User: The target is spermine/spermidine acetyltransferase from Photobacterium: MDQIITLDVAKKEDVQAVYQLEKRLFGDHCYPAFFIRQAYDCWPAGLFVARKVGEVVGYVLCAPQFTNEASVASEGWILALAVDSSVQGKGVGRQLMQAAMERLSGCEKLWLTVHPNNYAKKLYQQLGFIDVEQENDYFGLDQPRVKMLYVAG

The starting design is a 72-residue minibinder: QDPRFSAARIRQFFDWLEEHAPGEYARDIADSKEYLLRRFAEAPDKKEAFQEFLLYMMRLWDAIYFEARQQQ

Computed backbone of the complex, before any changes:
């Protein structure tokens, strides 16, 4: 069955749907709904949703990182990406990342962190992100993260 | 004062973490809370300080939950 996937900048009412997707995917370790709302409020037009027949089936959260200038962000972050298992293998993660990267197209550098074994790392590499450092733990304990960089060009 | 970018929202996040995070992270959570609330109280631009808070929290969350949050 061919299903049409559309991407939109999230509206306030999408926050609950993003939370429900998070809960389906990550259970007790999902972002709580108040956090998703805080991110939505904090970074205008930084939350994108993918829909299949009106249902939110994926999202990406991105944030311009301002250095100390009110009008220009030279760097940006991709903070979260999640795609429902029911639509995996259909390029939804790539489409969401491309929307986030377009939203941040004014930035010279885009950053993200990812576990070295996370399946999404292959997608990030295909989009032009490269490994630039590995943090073994931020708050202690053996939990590595790879920091990846995309340079606009 | 914009209520979206407030100390109360910072405390809300930490209250949630204190309830749900594994006990082995309790000191790291307490130290982070003290640090971020102090930084926020001292900051002249509360929206910018709140953005810094959320970016910091993404890294803390990844450290606490990173295996459980791997995209399948």
């Amino acid at each position: 069955m061919d299903q049409i996937i559309t991407l939109d900048v999230a509206k306030k009412e999408d926050v609950q749907a993003v939370y429900q997707l998070e809960k389906r995917l990550f259970g007790d370790h999902c972002y709580p709904a108040f956090f998703i709302r805080q991110a939505y409020d904090c970074w205008p037009a930084g939350l994108f949703v993918a829909r299949k027949v009106g249902e939110v089936v994926g999202y990406v959260l991105c944030a311009p990182q301002f250095t100390n200038e009110a009008s220009v962000a030279s760097e940006g972050w991709i903070l979260a990406l999640a795609v429902d298992s029911s639509v995996q293998g259909k390029g939804v993660g790539r489409q969401l990342m491309q929307a986030a990267m377009e939203r941040l197209s004014g930035c010279e550098k885009l950053w993200l962190t990812v576990h070295p074994n996370n399946y999404a790392k292959k997608l990030y590499q295909q989009l032009g992100f490269i490994d630039v450092e590995q943090e073994n733990d931020y708050f202690g304990l053996d939990q590595p993260r790879v920091k990846m960089l995309y340079v606009a060009g | 004062q914009d209520p979206r970018f407030s100390a109360a929202r910072i405390r809300q996040f930490f209250d949630w973490l204190e309830e749900h995070a594994p006990g082995e992270y309790a000191r790291d959570i307490a130290d982070s809370k003290e640090y971020l609330l102090r930084r926020f109280a001292e900051a002249p631009d509360k929206k910018e300080a709140f953005q810094e808070f959320l970016l910091y929290m993404m890294r803390l969350w990844d450290a606490i939950y990173f295996e459980a949050r791997q995209q399948q």

Where does it sit?

Advisor: The binder's helix 3 runs from a hydrophobic patch around target Phe35, Trp43, Trp77 and Leu79 toward target Glu22, His29 and His115. Its opening loop and helix 1 meet the target helix bearing Phe34, Gln38 and Asp41, while helix 2 touches target Leu141. All structures and outcomes here come from computer prediction, with nothing measured in a lab.

User: What does R4N do in the binder's opening loop?

Advisor: Computed binding is about unchanged. Arg4 rests against target Asp41, whereas asparagine only grazes target Gln38 and Asp41. The long side chain seems dispensable here. The start remains the baseline, meaning the best design so far.

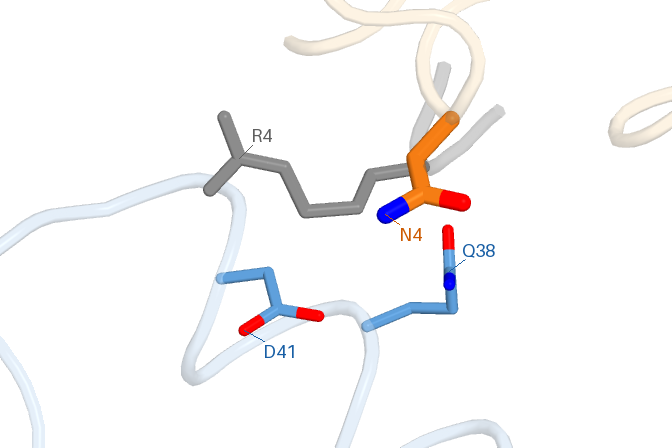
R4N is shown with the old side chain in gray, the new one in orange, and target Gln38 and Asp41 in blue. Dashes in these pictures mark polar contacts in a single prediction; a bond that most other predictions lack is treated as absent in the text.

User: And Q51L, in helix 3?

Advisor: Computed binding holds level, so Gln51 stays. Leucine still touches target Cys42 but gives up glutamine's hydrogen bond to that residue's backbone and its contact with target Trp43. New hydrogen bonds from binder Arg4 and Gln12 may compensate.

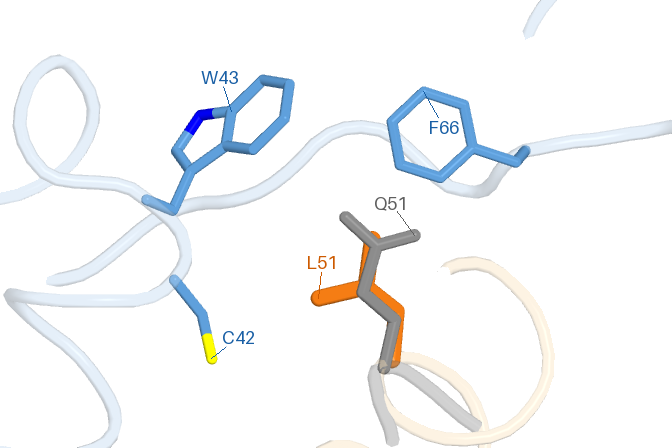
Q51L is shown with target Cys42, Trp43 and Phe66.

User: What about R59W, further along that helix?

Advisor: There is no real change in computed binding, and the edit is set aside. Arginine's salt bridge to target Glu135 and contact with Tyr138 give way to packing against target Trp77 and Thr113, apparently an even trade.

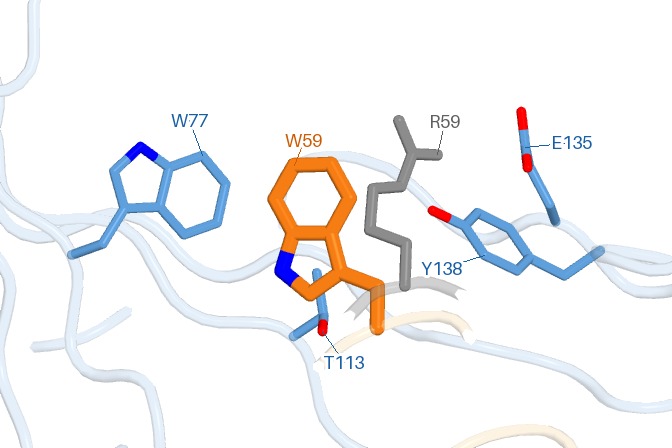
R59W appears beside target Trp77, Thr113, Glu135 and Tyr138.

User: How does L55I fare, also in helix 3?

Advisor: Computed binding goes up sharply, and this becomes the baseline. Leucine touches target Gln65, Trp77 and Leu79; isoleucine keeps the latter two and adds target Trp43 and Ala63. It branches closer to the backbone, which probably fits the same hydrophobic bulk more snugly into this patch.

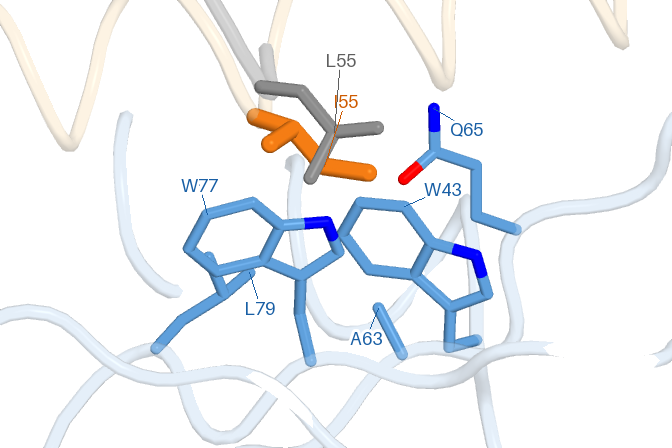
L55I is drawn among target Trp43, Ala63, Gln65, Trp77 and Leu79.

User: What happens with M58V, a turn further on?

Advisor: It sends computed binding down steeply, so Met58 stays. In the baseline, methionine reaches target Tyr31, Leu61 and Leu79, while valine meets only target Phe35 and Leu79. Valine is probably too short for this space, and it is also less suited to a helix.

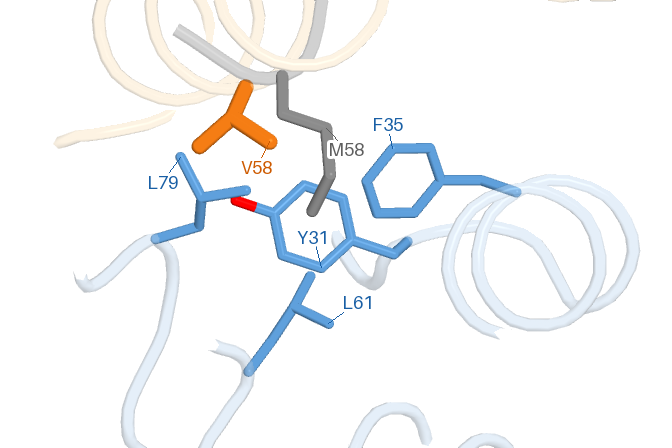
M58V is shown with target Tyr31, Phe35, Leu61 and Leu79.

User: And F13L, in helix 1?

Advisor: Computed binding goes down, and the edit is dropped. Both side chains touch target Phe34 and Phe35, but leucine loses target Gln38. An aromatic ring likely covers this aromatic surface more fully.

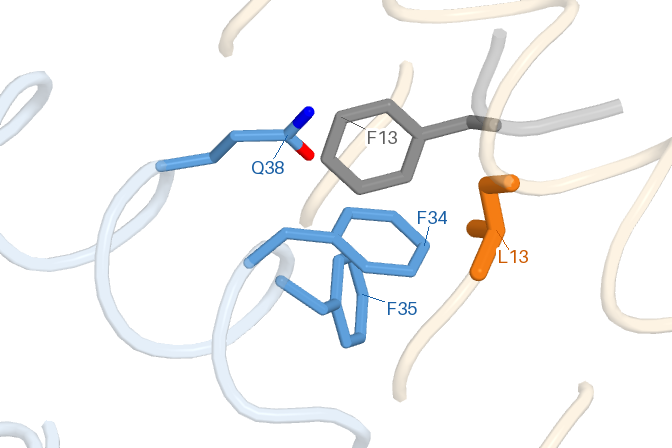
F13L appears with target Phe34, Phe35 and Gln38.

User: What does the trial of F5E, in the opening loop, show?

Advisor: Computed binding goes far down. Phe5 lies against target Asp41 and Cys42, while glutamate finds no stable contact, and neighbouring binder Arg4 loses its hold on target Gln38 and Asp41. The ring may anchor the whole loop, and it stays.

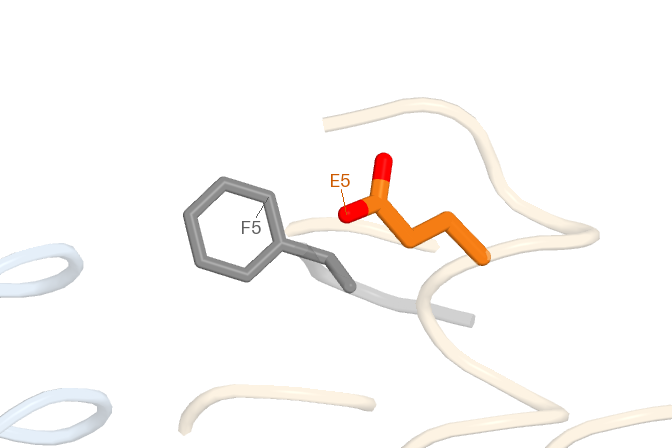
F5E is shown with the old binder laid onto the new pose and no target residue close enough to draw.

User: What about A63R, in the binder's helix 3?

Advisor: Computed binding stays about where it is, as does the baseline. Alanine and arginine both touch target Phe139. There seems to be room for a long side chain beside this target loop, but little to gain from it.

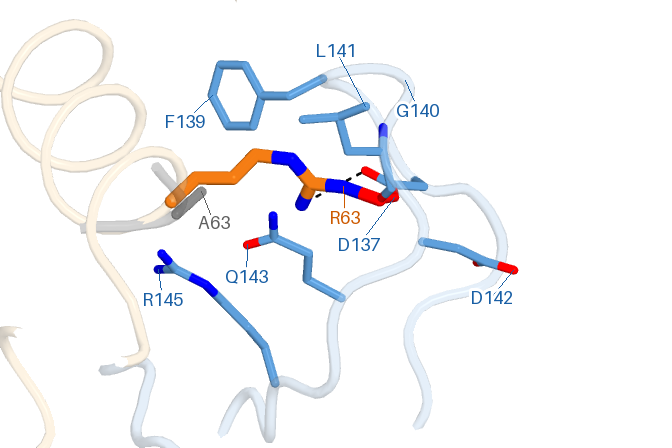
A63R is drawn beside target residues including Asp137, Phe139, Leu141 and Asp142.

User: And R69Y, at the end of helix 3?

Advisor: Computed binding goes down by a wide margin, so Arg69 is kept. Tyrosine preserves the packing against target Phe26 and Tyr31, but loses arginine's salt bridge to target Glu22 and hydrogen bond to the backbone of target His29. A new backbone hydrogen bond with target Asn118 apparently cannot replace them.

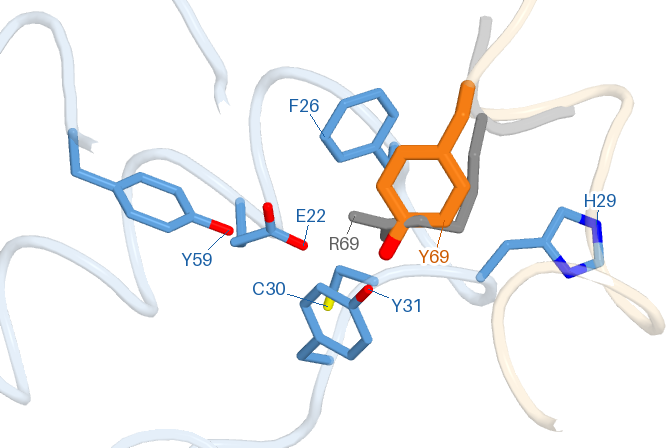
R69Y is shown with target residues including Glu22, Phe26, His29 and Tyr31.

User: Back in the opening loop, what does F5R do?

Advisor: It takes computed binding far below the baseline and is discarded. Like glutamate, arginine loses the ring's contacts with target Asp41 and Cys42 and forms no lasting ones. Since opposite charges fare alike, lost hydrophobic packing is a likelier cause than charge repulsion.

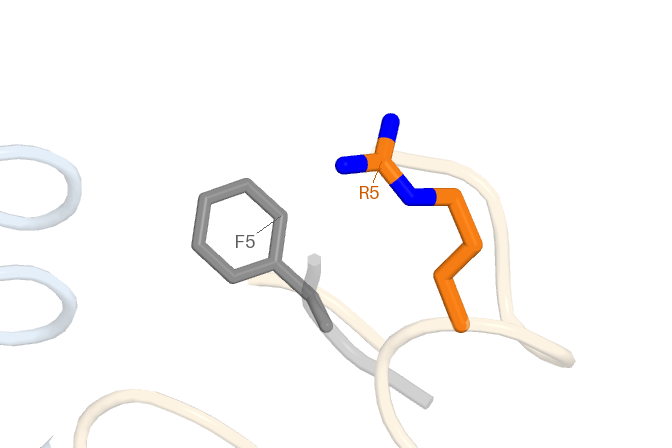
F5R is shown with the old binder overlaid on the new pose, without any target residue near enough to draw.

User: How does M58F fare in helix 3?

Advisor: Computed binding is essentially the same, so methionine remains. Phenylalanine keeps the contacts with target Tyr31, Leu61 and Leu79 and adds target Phe35 and Ala39. The pocket appears to accept a ring, though the extra contacts bring no clear benefit.

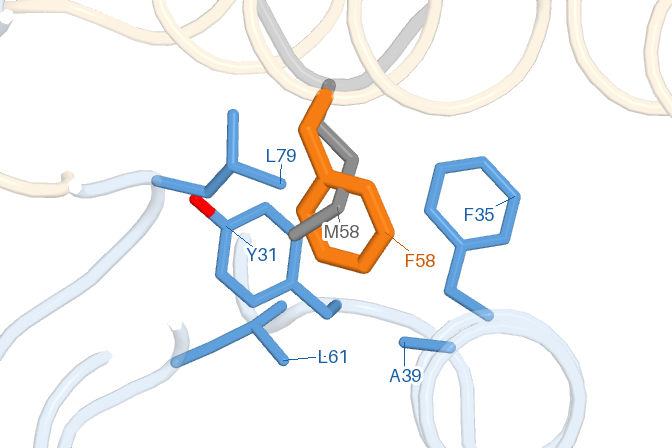
M58F is drawn among target Tyr31, Phe35, Ala39, Leu61 and Leu79.

User: And Q70I, in the binder's tail?

Advisor: The edit leaves computed binding level and is not kept. Glutamine touches target His115, and isoleucine touches both that residue and target Asn118. This contact does not seem to need a polar side chain.

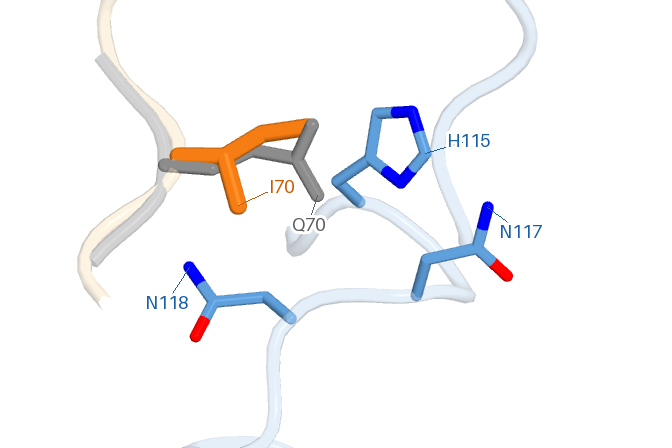
Q70I appears beside target His115, Asn117 and Asn118.

User: What comes of I64T, in helix 3?

Advisor: Computed binding goes down heavily, and Ile64 stays. Neither side chain has a persistent target contact, so direct contacts do not explain the result. Elsewhere, binder Asp62 swaps a hydrogen bond to target Tyr31 for a salt bridge to target Arg145, which may reflect a shift of the helix.

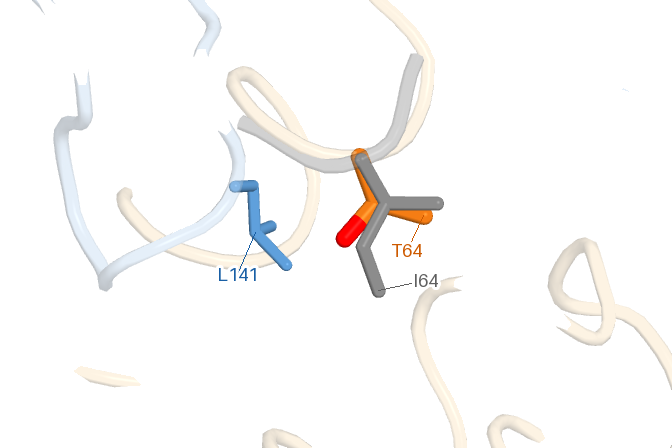
I64T is shown near target Leu141.

User: What about M58L, in the same helix?

Advisor: Computed binding goes down, though less than with valine, and the baseline stands. Leucine keeps target Tyr31 and Leu79 and gains Phe35, but misses target Leu61. Methionine and phenylalanine both reach that residue while valine and leucine do not, suggesting that depth matters in this pocket.

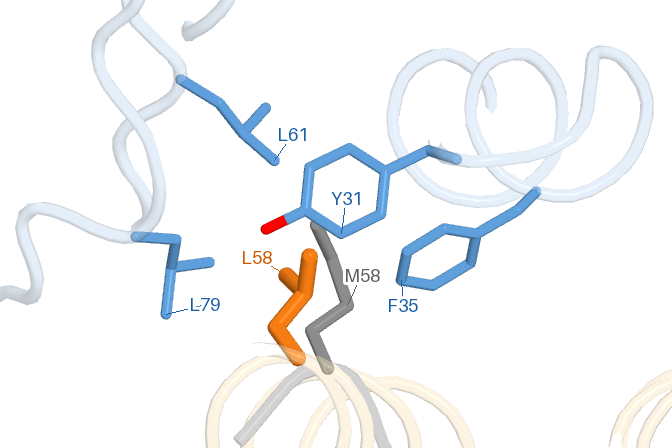
M58L is drawn with target Tyr31, Phe35, Leu61 and Leu79.

User: And Q71L, in the tail?

Advisor: With this edit computed binding goes down, so Gln71 is retained. In the baseline, glutamine leans on target Phe26 and hydrogen bonds to the backbone of target Val83. Leucine's side chain cannot make that bond and settles on no partner, which plausibly accounts for the loss.

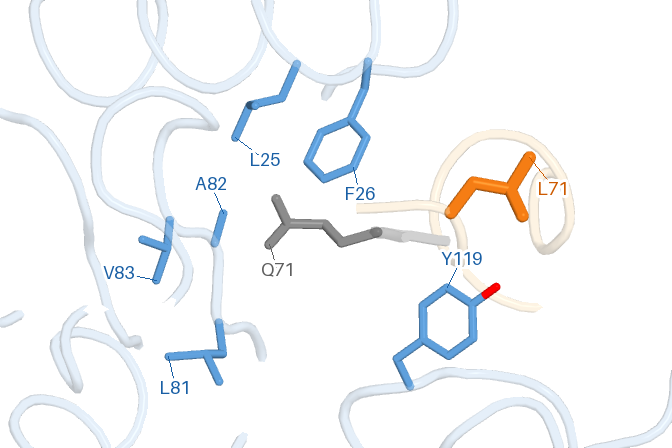
Q71L appears with target residues including Leu25, Phe26 and Val83.

User: What does I64Q do in helix 3?

Advisor: Computed binding goes down a long way, and the edit is rejected. Unlike isoleucine, glutamine touches target Tyr138 and Phe139, but binder Phe13 loses target Gln38 and binder Met57 loses target Phe35. With both polar replacements faring badly, Ile64 may support the binder's own hydrophobic packing.

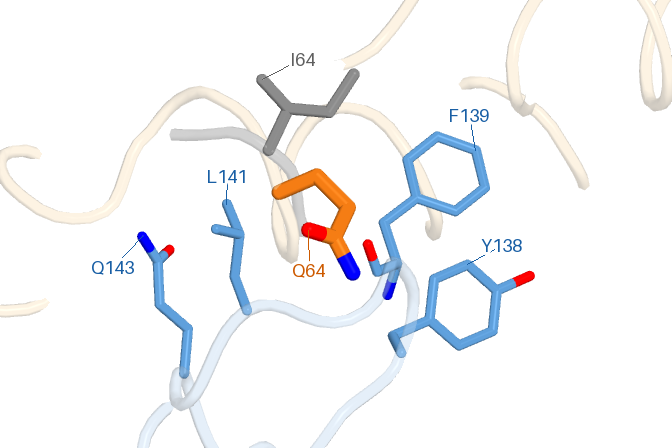
I64Q is shown beside target Tyr138, Phe139, Leu141 and Gln143.

User: How about R69F, at that helix's end?

Advisor: Computed binding goes down markedly, leaving the baseline as it is. Phenylalanine merely brushes target Phe26 and loses arginine's links to target Glu22, His29 and Tyr31. Both aromatic replacements lack the salt bridge and the hydrogen bond to target His29, so arginine's charged tip probably matters.

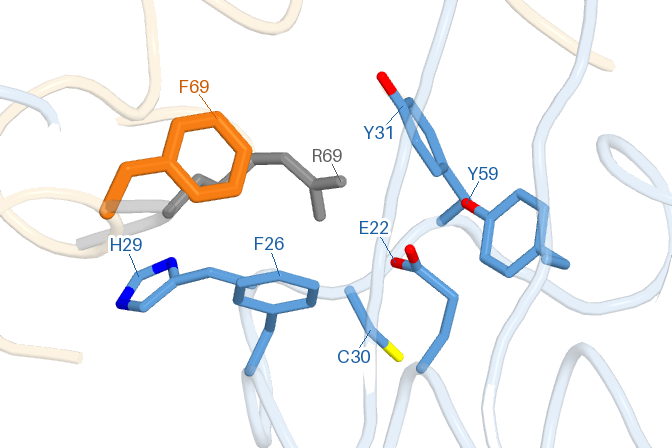
R69F is drawn with target residues including Glu22, Phe26, His29 and Tyr31.

User: And W61F, in the middle of helix 3?

Advisor: Computed binding goes up, making this the baseline. Tryptophan touches target Tyr31 and hydrogen bonds to the backbone of target His29. Phenylalanine gives up that bond but nestles against target His29, Cys30, Tyr31, Pro32 and Phe35. The smaller ring seems to fit this loop better, and a new contact between binder Phe66 and target Pro116 may also help.

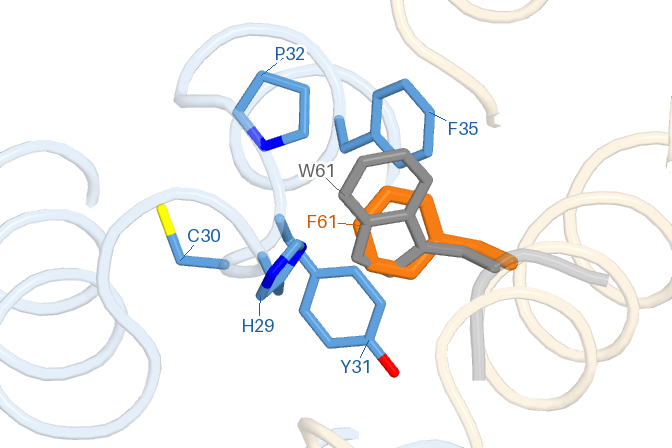
W61F is shown among target His29, Cys30, Tyr31, Pro32 and Phe35.

User: Which design is best overall?

Advisor: The one carrying L55I and W61F, whose computed binding is far above the start's and whose interface is predicted with confidence: QDPRFSAARIRQFFDWLEEHAPGEYARDIADSKEYLLRRFAEAPDKKEAFQEFLIYMMRLFDAIYFEARQQQ

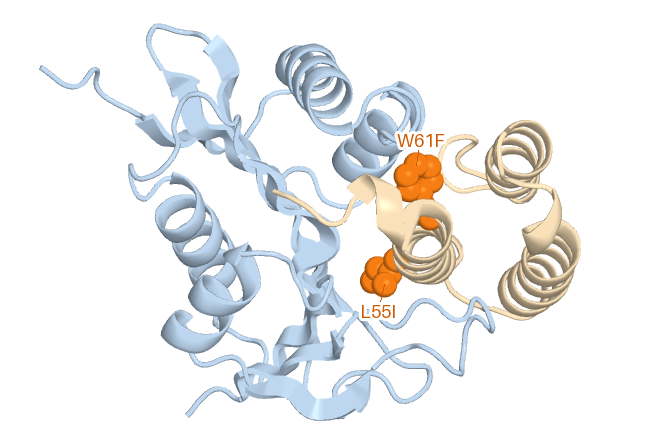
The whole final complex shows the target in pale blue and the binder in pale orange, with binder Ile55 and Phe61 as orange spheres.

User: What does this target want from a binder?

Advisor: The predictions favor a closely fitted hydrophobic face on binder helix 3. That means isoleucine at 55 against target Trp43, Trp77 and Leu79, methionine or phenylalanine at 58 to reach target Leu61, and phenylalanine at 61 against the loop around target Tyr31. On one flank they favor binder Phe5 and Phe13 along the target helix from Phe34 to Cys42. On the other they favor binder Arg69 paired with target Glu22, and glutamine over leucine at binder position 71.

Binder positions 4, 51, 59, 63 and 70 tolerate the one replacement tried at each. The predictions argue against a charged residue at 5, leucine at 13, shorter branched side chains at 58, an aromatic ring at 69, and a polar residue at 64, even though binder Ile64 makes no lasting contact with the target.